The target is a KOW domain-containing protein from Caudoviricetes.

Target sequence: MTKFKTGDRVVVARGSNAKLGCKGEVTHYGSVQGTVFVLLDGDTPNNLRWFYEESLDLLVDTPETAPFNLCPKQLAVLEAATELSEARIKFEKALDALNNKQ

Starting binder sequence: SRIRRMIRQARRIARLVPDLRQDAIALINQLKEISEDSPDFEMQADFFRRLMALARRKIREQLAANN

Predicted complex (target, then binder):
Amino acid sequence: MTKFKTGDRVVVARGSNAKLGCKGEVTHYGSVQGTVFVLLDGDTPNNLRWFYEESLDLLVDTPETAPFNLCPKQLAVLEAATELSEARIKFEKALDALNNKQ
Amino acid sequence: SRIRRMIRQARRIARLVPDLRQDAIALINQLKEISEDSPDFEMQADFFRRLMALARRKIREQLAANN
């Protein structure tokens, strides 16, 4: 039924002059029927944009055609988030070890 | 202006209708990037009209619910 699914790579092919040619990743369908939320390359995850389905075309991702267009600040946030996730995993493993009675 | 009025109503939707908050915030942000002369204006206005219709329906449902 739906044209796209979460994680699909898309390009704004029509209907939006400001973002024409921009690429991104589908996150979810909006509450307004026929709309799709997309994280455009270079935008932060808290700045999702809606588009109508008909404005978007699927992209076939290859390593050469799926670049990360992230500014230095966005890269720093992602690196910090990764470090936090790793620290959380390490803490949880230590807690599990503590709870693992002999 | 039409944009300012749409933003004001979208803020009300974001405050009053939790299910539509993300959609309303996205509309506000996208409206702030354009002017009424923008070729994208009518697309944003169409989304606004559809969002308003949906918000009115959800508010009626909230008022009818026993909470």

All the structures here are computer models, and every effect on binding is predicted from them rather than measured.

The first mutant changes the binder's leucine 51 to arginine. Leu51 sits in helix 3 and rests against Val32, in a loop of the target. The mutant is predicted to bind far worse than its parent, the starting design. The model cannot place it on the target with any certainty, so there are no new contacts to read. A likely reason is that valine offers only hydrocarbon, a poor partner for a charged side chain.

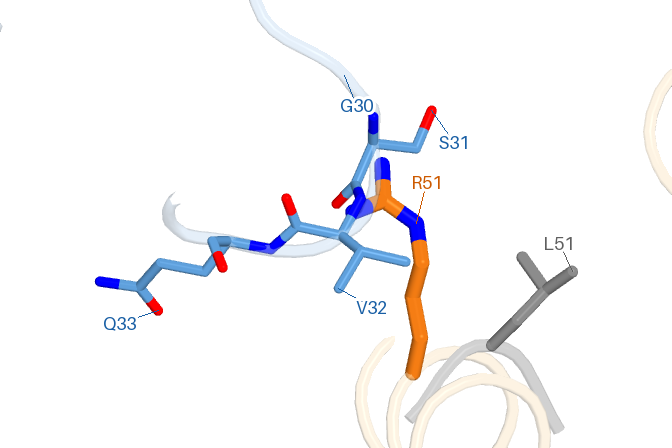
Leucine 51 to arginine, laid onto the parent's pose near the target's Ser31, Val32 and Gln33, with the old side chain gray, the new one orange and target residues blue. Throughout, dashed lines are the polar contacts of just the one model drawn; some don't hold up in repeat predictions, and the text doesn't count them.

Next comes leucine 20 to aspartate, in a binder loop where the leucine only grazes the target's Ser31. Predicted affinity falls. Asp20 does form a hydrogen bond with Ser31, but that may not repay the cost of drawing a charged group partly out of water.

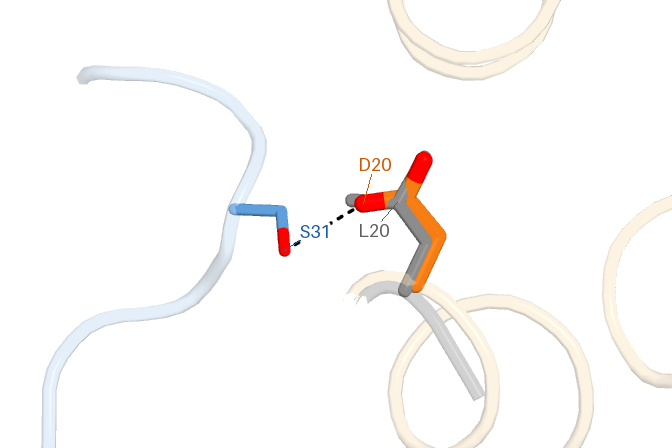
Leucine 20 to aspartate, beside the target's Ser31.

Two mutations arrive together: aspartate 23 to proline and proline 39 to glutamate. Asp23, in helix 2, hydrogen bonds to both the side chain and the backbone of the target's Ser31 and lies against its Phe37, while Pro39, in a loop, touches the target's Asn17. The pair is predicted to weaken binding severely, and no reliable binding arrangement emerges. Proline cannot make the aspartate's hydrogen bonds and tends to distort helices, though losing the rigid Pro39 could also contribute.

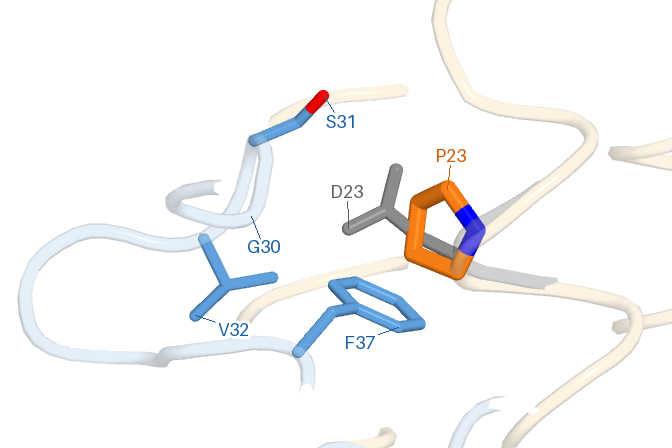
Aspartate 23 to proline, laid onto the parent's pose near the target's Ser31, Val32 and Phe37.

Over in helix 1, the binder's glutamine 9 changes to histidine. The glutamine has no lasting contact with the target. This mutant is predicted to bind better and becomes the parent. His9 also stays clear of the target, and the binder's Met43 loses its contact with the target's Ser16, so the contacts do not explain the gain.

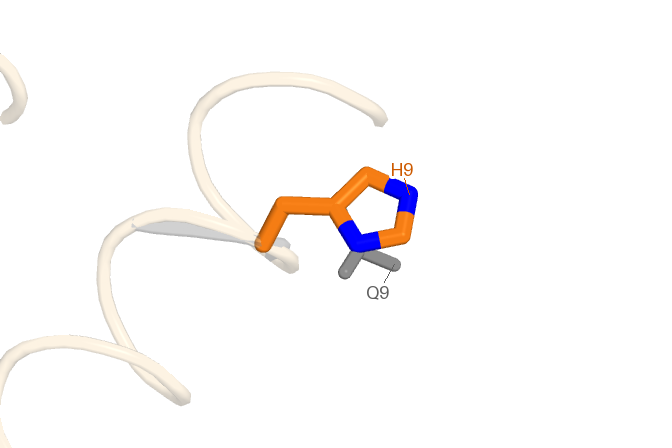
Glutamine 9 to histidine, with the old binder laid onto the new pose and no target residue near enough to draw.

The following mutant combines proline 39 to glutamate with leucine 51 to histidine. In this parent, Pro39 leans on the target's Ser16 and Leu51 on its Val32. Predicted affinity falls sharply, and the model finds no convincing way to dock the binder. A polar histidine beside the valine would echo the trouble with arginine, but the two mutations cannot be separated here.

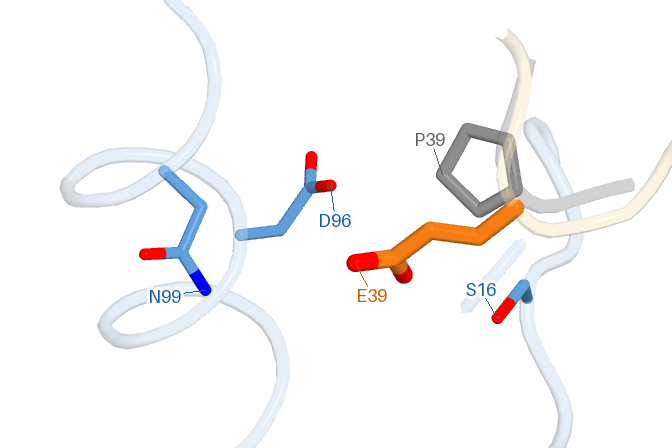
Proline 39 to glutamate, laid onto the parent's pose near the target's Ser16, Asp96 and Asn99.

Alanine 53 to proline alters a spot in the binder's helix 3 that does not consistently reach the target. Predicted binding is essentially unchanged, and the parent stays. Pro53 makes no regular contact either. The binder's Met43 regains the target's Ser16, while the backbone of its Phe47 loses a hydrogen bond to the target's Tyr52. Proline often disrupts a helix, but this position seems to tolerate it.

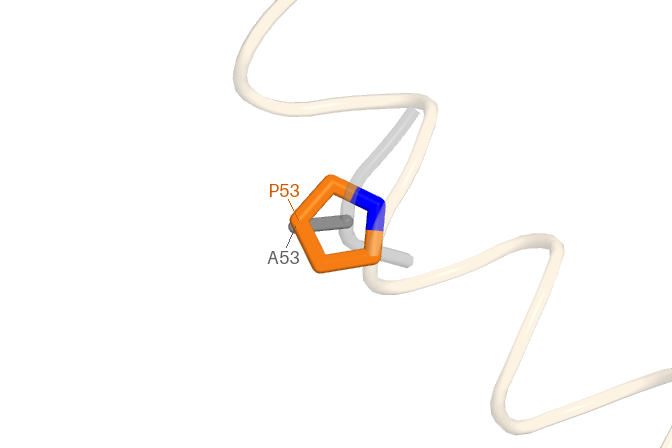
Alanine 53 to proline, with no target residue close enough to show.

In helix 2, glutamate 33 to aspartate shortens a side chain that forms a salt bridge with the target's Arg49. The mutation is predicted to diminish binding. Asp33 keeps the bridge, and the binder's Gln30 even adds a hydrogen bond to the target's Trp50. Perhaps the shorter side chain meets the arginine at a less favorable angle, or the helix suffers because aspartate suits helices less well than glutamate.

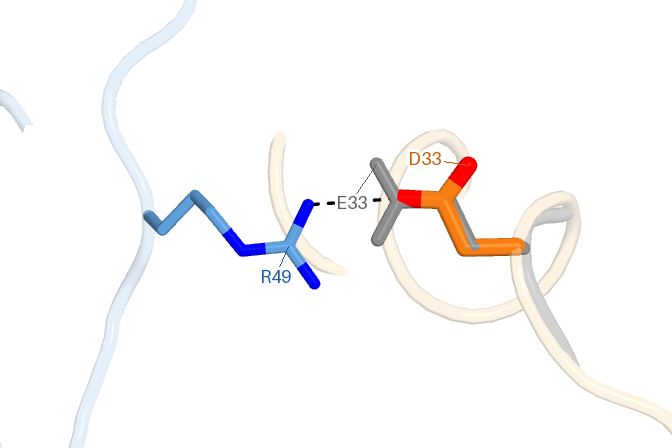
Glutamate 33 to aspartate beside the target's Arg49, with the old binder laid onto the new pose.

Leucine 51 to tyrosine puts an aromatic side chain where the leucine meets the target's Val32. It is predicted to impair binding greatly. Tyr51 still contacts the valine, but the binder shifts its position on the target. The ring's bulk or its polar hydroxyl could be hard to accommodate.

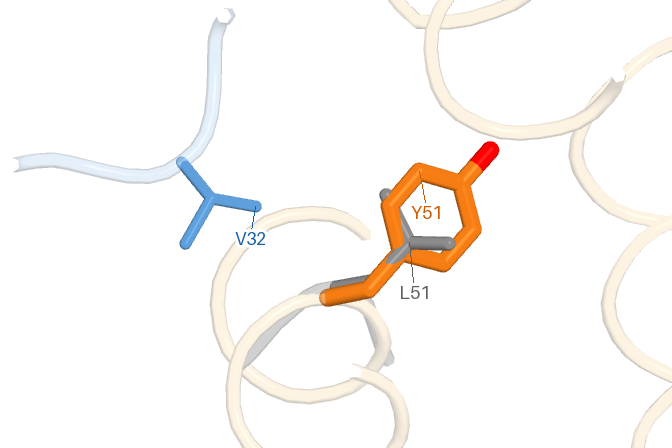
Leucine 51 to tyrosine, next to the target's Val32.

Glutamine 22 to asparagine comes paired with aspartate 40 to tryptophan. Gln22, in helix 2, hydrogen bonds to the target's His28 and touches its Phe37. Asp40, in helix 3, nestles against the target loop of Ser16, Asn17 and Ala18 and hydrogen bonds to its backbone. This mutant is predicted to bind much worse. Asn22 loses His28 and only brushes Phe37, while Trp40 lies along the loop without the hydrogen bonds. A small carboxylate probably suits exposed backbone NH groups better than a large ring does, although either mutation could be responsible.

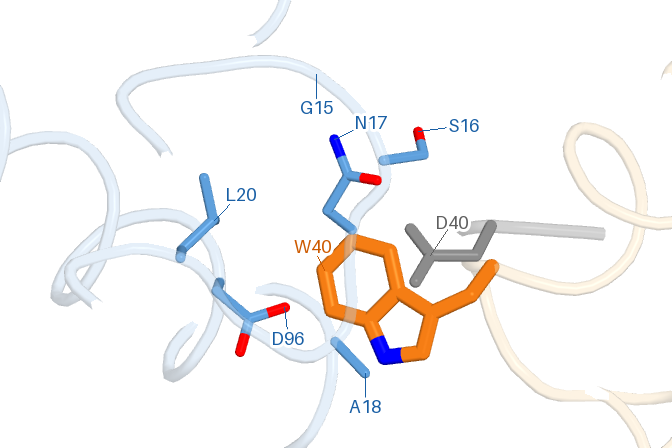
Aspartate 40 to tryptophan, with the target's Gly15, Ser16, Asn17 and Ala18.

Two neighbors in helix 3 change next, methionine 43 to phenylalanine and glutamine 44 to isoleucine. Met43 lies against the target's Trp50 and Tyr52, and Gln44 against that same tryptophan. Predicted affinity falls a long way. Both new residues keep these partners, and the binder's Gln30 gains a hydrogen bond to Trp50, so the contacts give no clear explanation. Stiffer side chains may simply fit the aromatic surface less well.

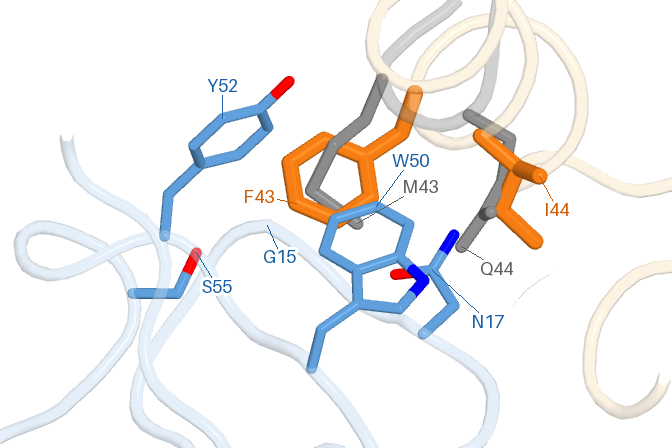
Methionine 43 to phenylalanine and glutamine 44 to isoleucine, near the target's Trp50 and Tyr52.

Another mutant carries alanine 26 to glutamate, glutamate 33 to glutamine and aspartate 46 to proline. Ala26 sits against the target's Phe37, Glu33 pairs with its Arg49, and Asp46 hydrogen bonds to its Tyr52. Together the mutations are predicted to diminish binding drastically, leaving no trustworthy model of the complex. Each is a plausible cause: the first pushes a charge toward an aromatic ring, the second removes a salt bridge's negative partner, and the third trades a hydrogen-bonding side chain for a helix breaker.

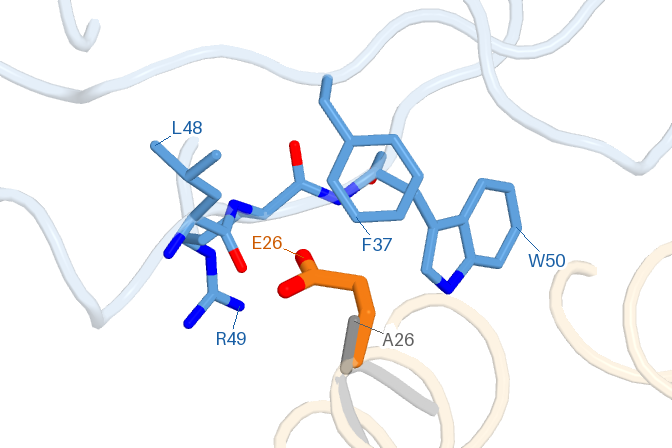
Alanine 26 to glutamate, laid onto the parent's pose near the target's Phe37, Arg49 and Trp50.

Leucine 51 to phenylalanine returns to the binder residue that faces the target's Val32. The mutation is predicted to boost binding, and this mutant takes over as parent. Phe51 keeps the valine contact, presumably with a broader nonpolar surface. Since phenylalanine is tyrosine without the hydroxyl, the earlier problem was probably that group and not the ring. Of the residues tried here, the fully nonpolar ones fare best.

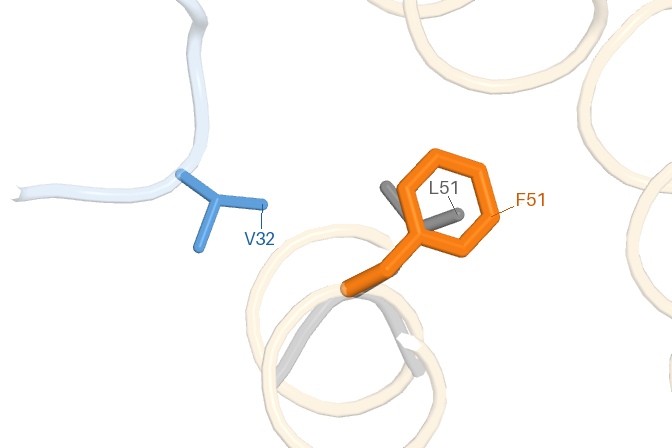
Leucine 51 to phenylalanine, next to the target's Val32.

The next mutant makes glutamine 22 to leucine, phenylalanine 51 back to leucine, and isoleucine 59 to leucine. Gln22 hydrogen bonds to the target's His28, Phe51 touches its Val32, and Ile59, in helix 3, has no regular partner on the target. Predicted affinity rises, and all three mutations carry forward. Leu22 gives up His28 and just skims Phe37, Leu51 holds on to Val32, and Leu59 stays out of the interface. Elsewhere, the binder's Gln44 gains a hydrogen bond to the target's Trp50, while its Phe47 loses the backbone bond to Tyr52. No single mutation can take the credit, but the His28 bond appears dispensable.

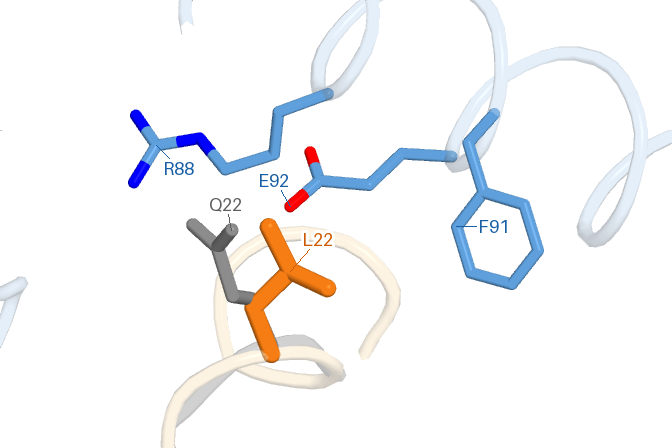
Glutamine 22 to leucine near the target's Arg88, Phe91 and Glu92, with the old binder laid onto the new pose.

Leucine 22 to isoleucine is then combined with alanine 53 to proline. Leu22 makes only glancing contact with the target's Phe37, and Ala53 has no stable target contact. The combination is predicted to strengthen binding and becomes the new parent. Ile22 now sits firmly against Phe37, while Pro53 remains off the interface. The proline alone made little difference earlier, which points to the isoleucine's closer fit, though that test used a different parent.

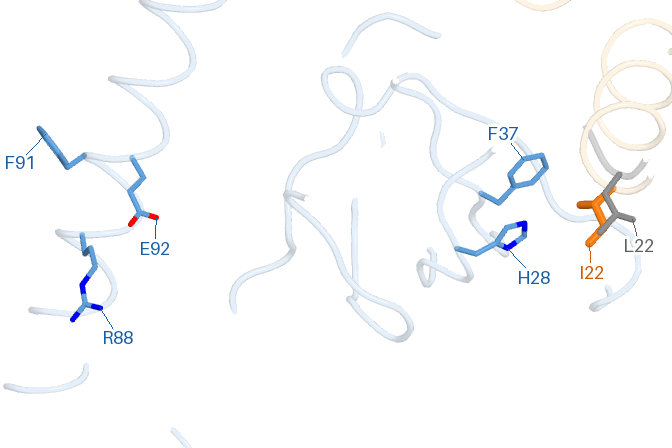
Leucine 22 to isoleucine, with the target's His28, Phe37, Arg88, Phe91 and Glu92.

Glutamine 44 to methionine replaces a binder side chain that now both touches the target's Trp50 and hydrogen bonds to it. The mutant is predicted to bind worse. Met44 keeps the touch but loses the bond, and neighboring Met43 slips off the target's Ser16. Added hydrogen bonds from the binder's Gln30 to Trp50 and from its Phe47 backbone to Tyr52 do not compensate. Glutamine's polar tip seems useful here, consistent with the earlier mutant containing Ile44.

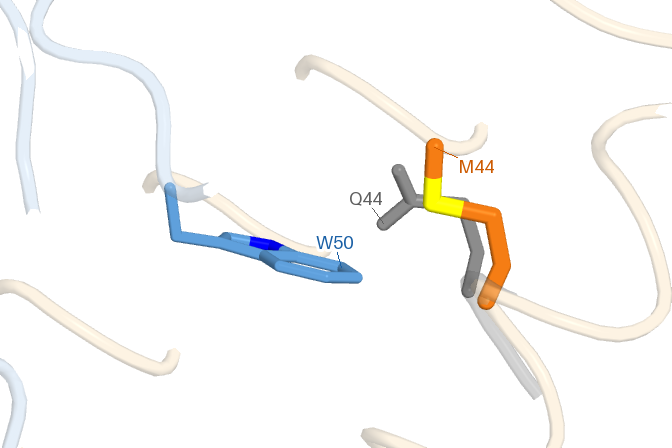
Glutamine 44 to methionine, beside the target's Trp50.

Phenylalanine 47 to proline changes a helix 3 residue whose ring contacts the target's Val32, Thr35 and Trp50. Predicted affinity falls steeply, and the binder's placement becomes uncertain. The mutation probably does double damage, removing a ring from the heart of the interface and bending the helix that supports it.

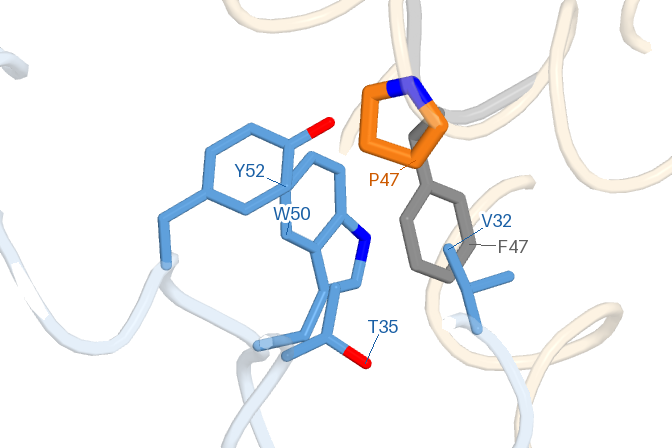
Phenylalanine 47 to proline, among the target's Val32, Thr35, Trp50 and Tyr52.

With isoleucine 22 to proline, the change falls on the binder residue nestled against the target's Phe37. This is predicted to impair binding. Pro22 hardly reaches the ring, and the binder's Leu54 loses the target's Val32, although its Asp40 gains a hydrogen bond to Ser16. The result supports the idea that a snug nonpolar contact with Phe37 is valuable.

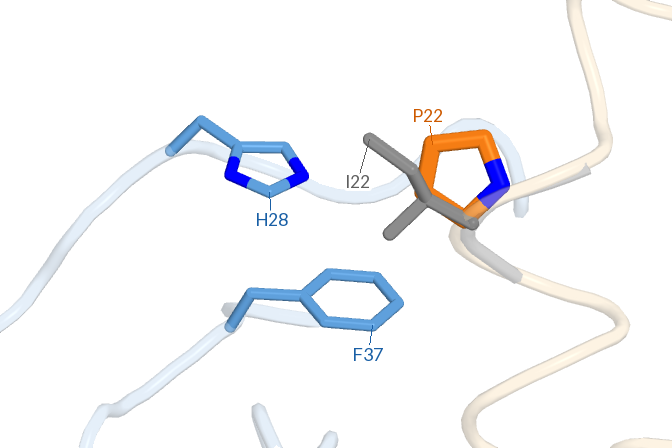
Isoleucine 22 to proline, near the target's His28 and Phe37.

Aspartate 23 to threonine swaps out the binder residue that hydrogen bonds to the target's Ser31 and lies against its Phe37. The mutation is predicted to weaken binding substantially. Thr23 loses the hydrogen bonds and makes only faint contact with either residue, and the binder's Met43 again leaves the target's Ser16. A lone hydroxyl apparently cannot replace a carboxylate that engages both the serine's side chain and its backbone.

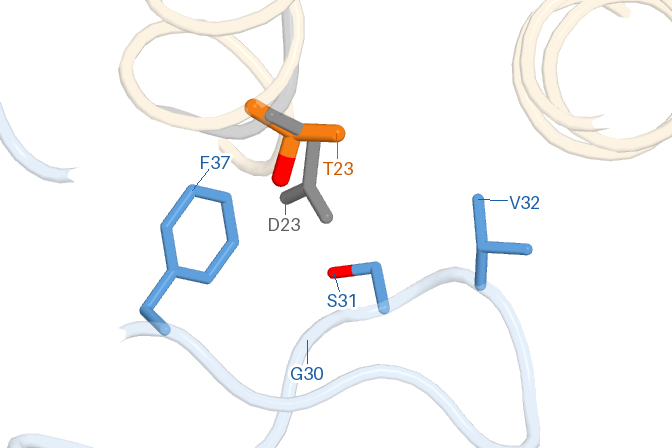
Aspartate 23 to threonine, with the target's Gly30, Ser31, Val32 and Phe37.

The best design overall is therefore the parent that introduced Ile22 and Pro53. It differs from the start by glutamine 9 to histidine, glutamine 22 to isoleucine, alanine 53 to proline and isoleucine 59 to leucine. It is predicted to bind far better than the starting design, and its interface is modelled with confidence.

Final binder sequence: SRIRRMIRHARRIARLVPDLRIDAIALINQLKEISEDSPDFEMQADFFRRLMPLARRKLREQLAANN

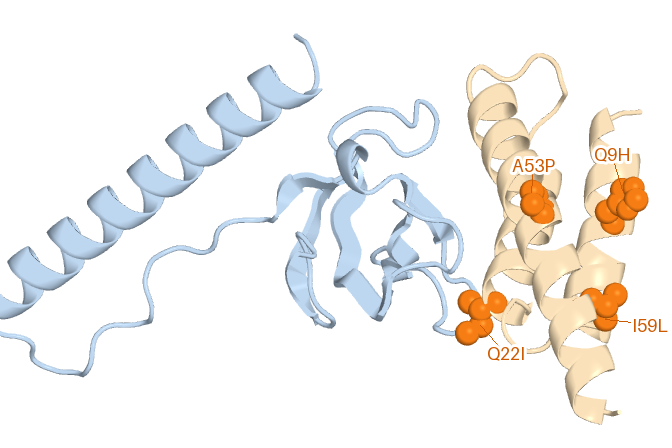
The final complex, with the target pale blue, the binder pale orange and the side chains that differ from the start as orange spheres.

The predictions favor a binder that covers the target's hydrophobic residues with well-fitting nonpolar side chains. In helix 3, that means Phe47 against the target's Val32, Thr35 and Trp50, leucine or phenylalanine at 51 and Leu54 beside Val32, and Met43 against Trp50 and Tyr52. In helix 2, Ile22 and the small Ala26 cover the target's Phe37.

Around this core, the models favor polar side chains of the right reach: Asp23 for the target's Ser31, Glu33 for its Arg49, and Gln44 for its Trp50. The best design also keeps Gln30 bonded to the target's Trp50 backbone, Asp40 to its Asn17 and Ala18 backbone, and Asp46 to its Tyr52, though none of these was tested alone. The predictions argue against charged or polar groups at binder position 51, aspartate at 20, a shorter acid at 33, and proline at helical positions that touch the target, such as 22 and 47.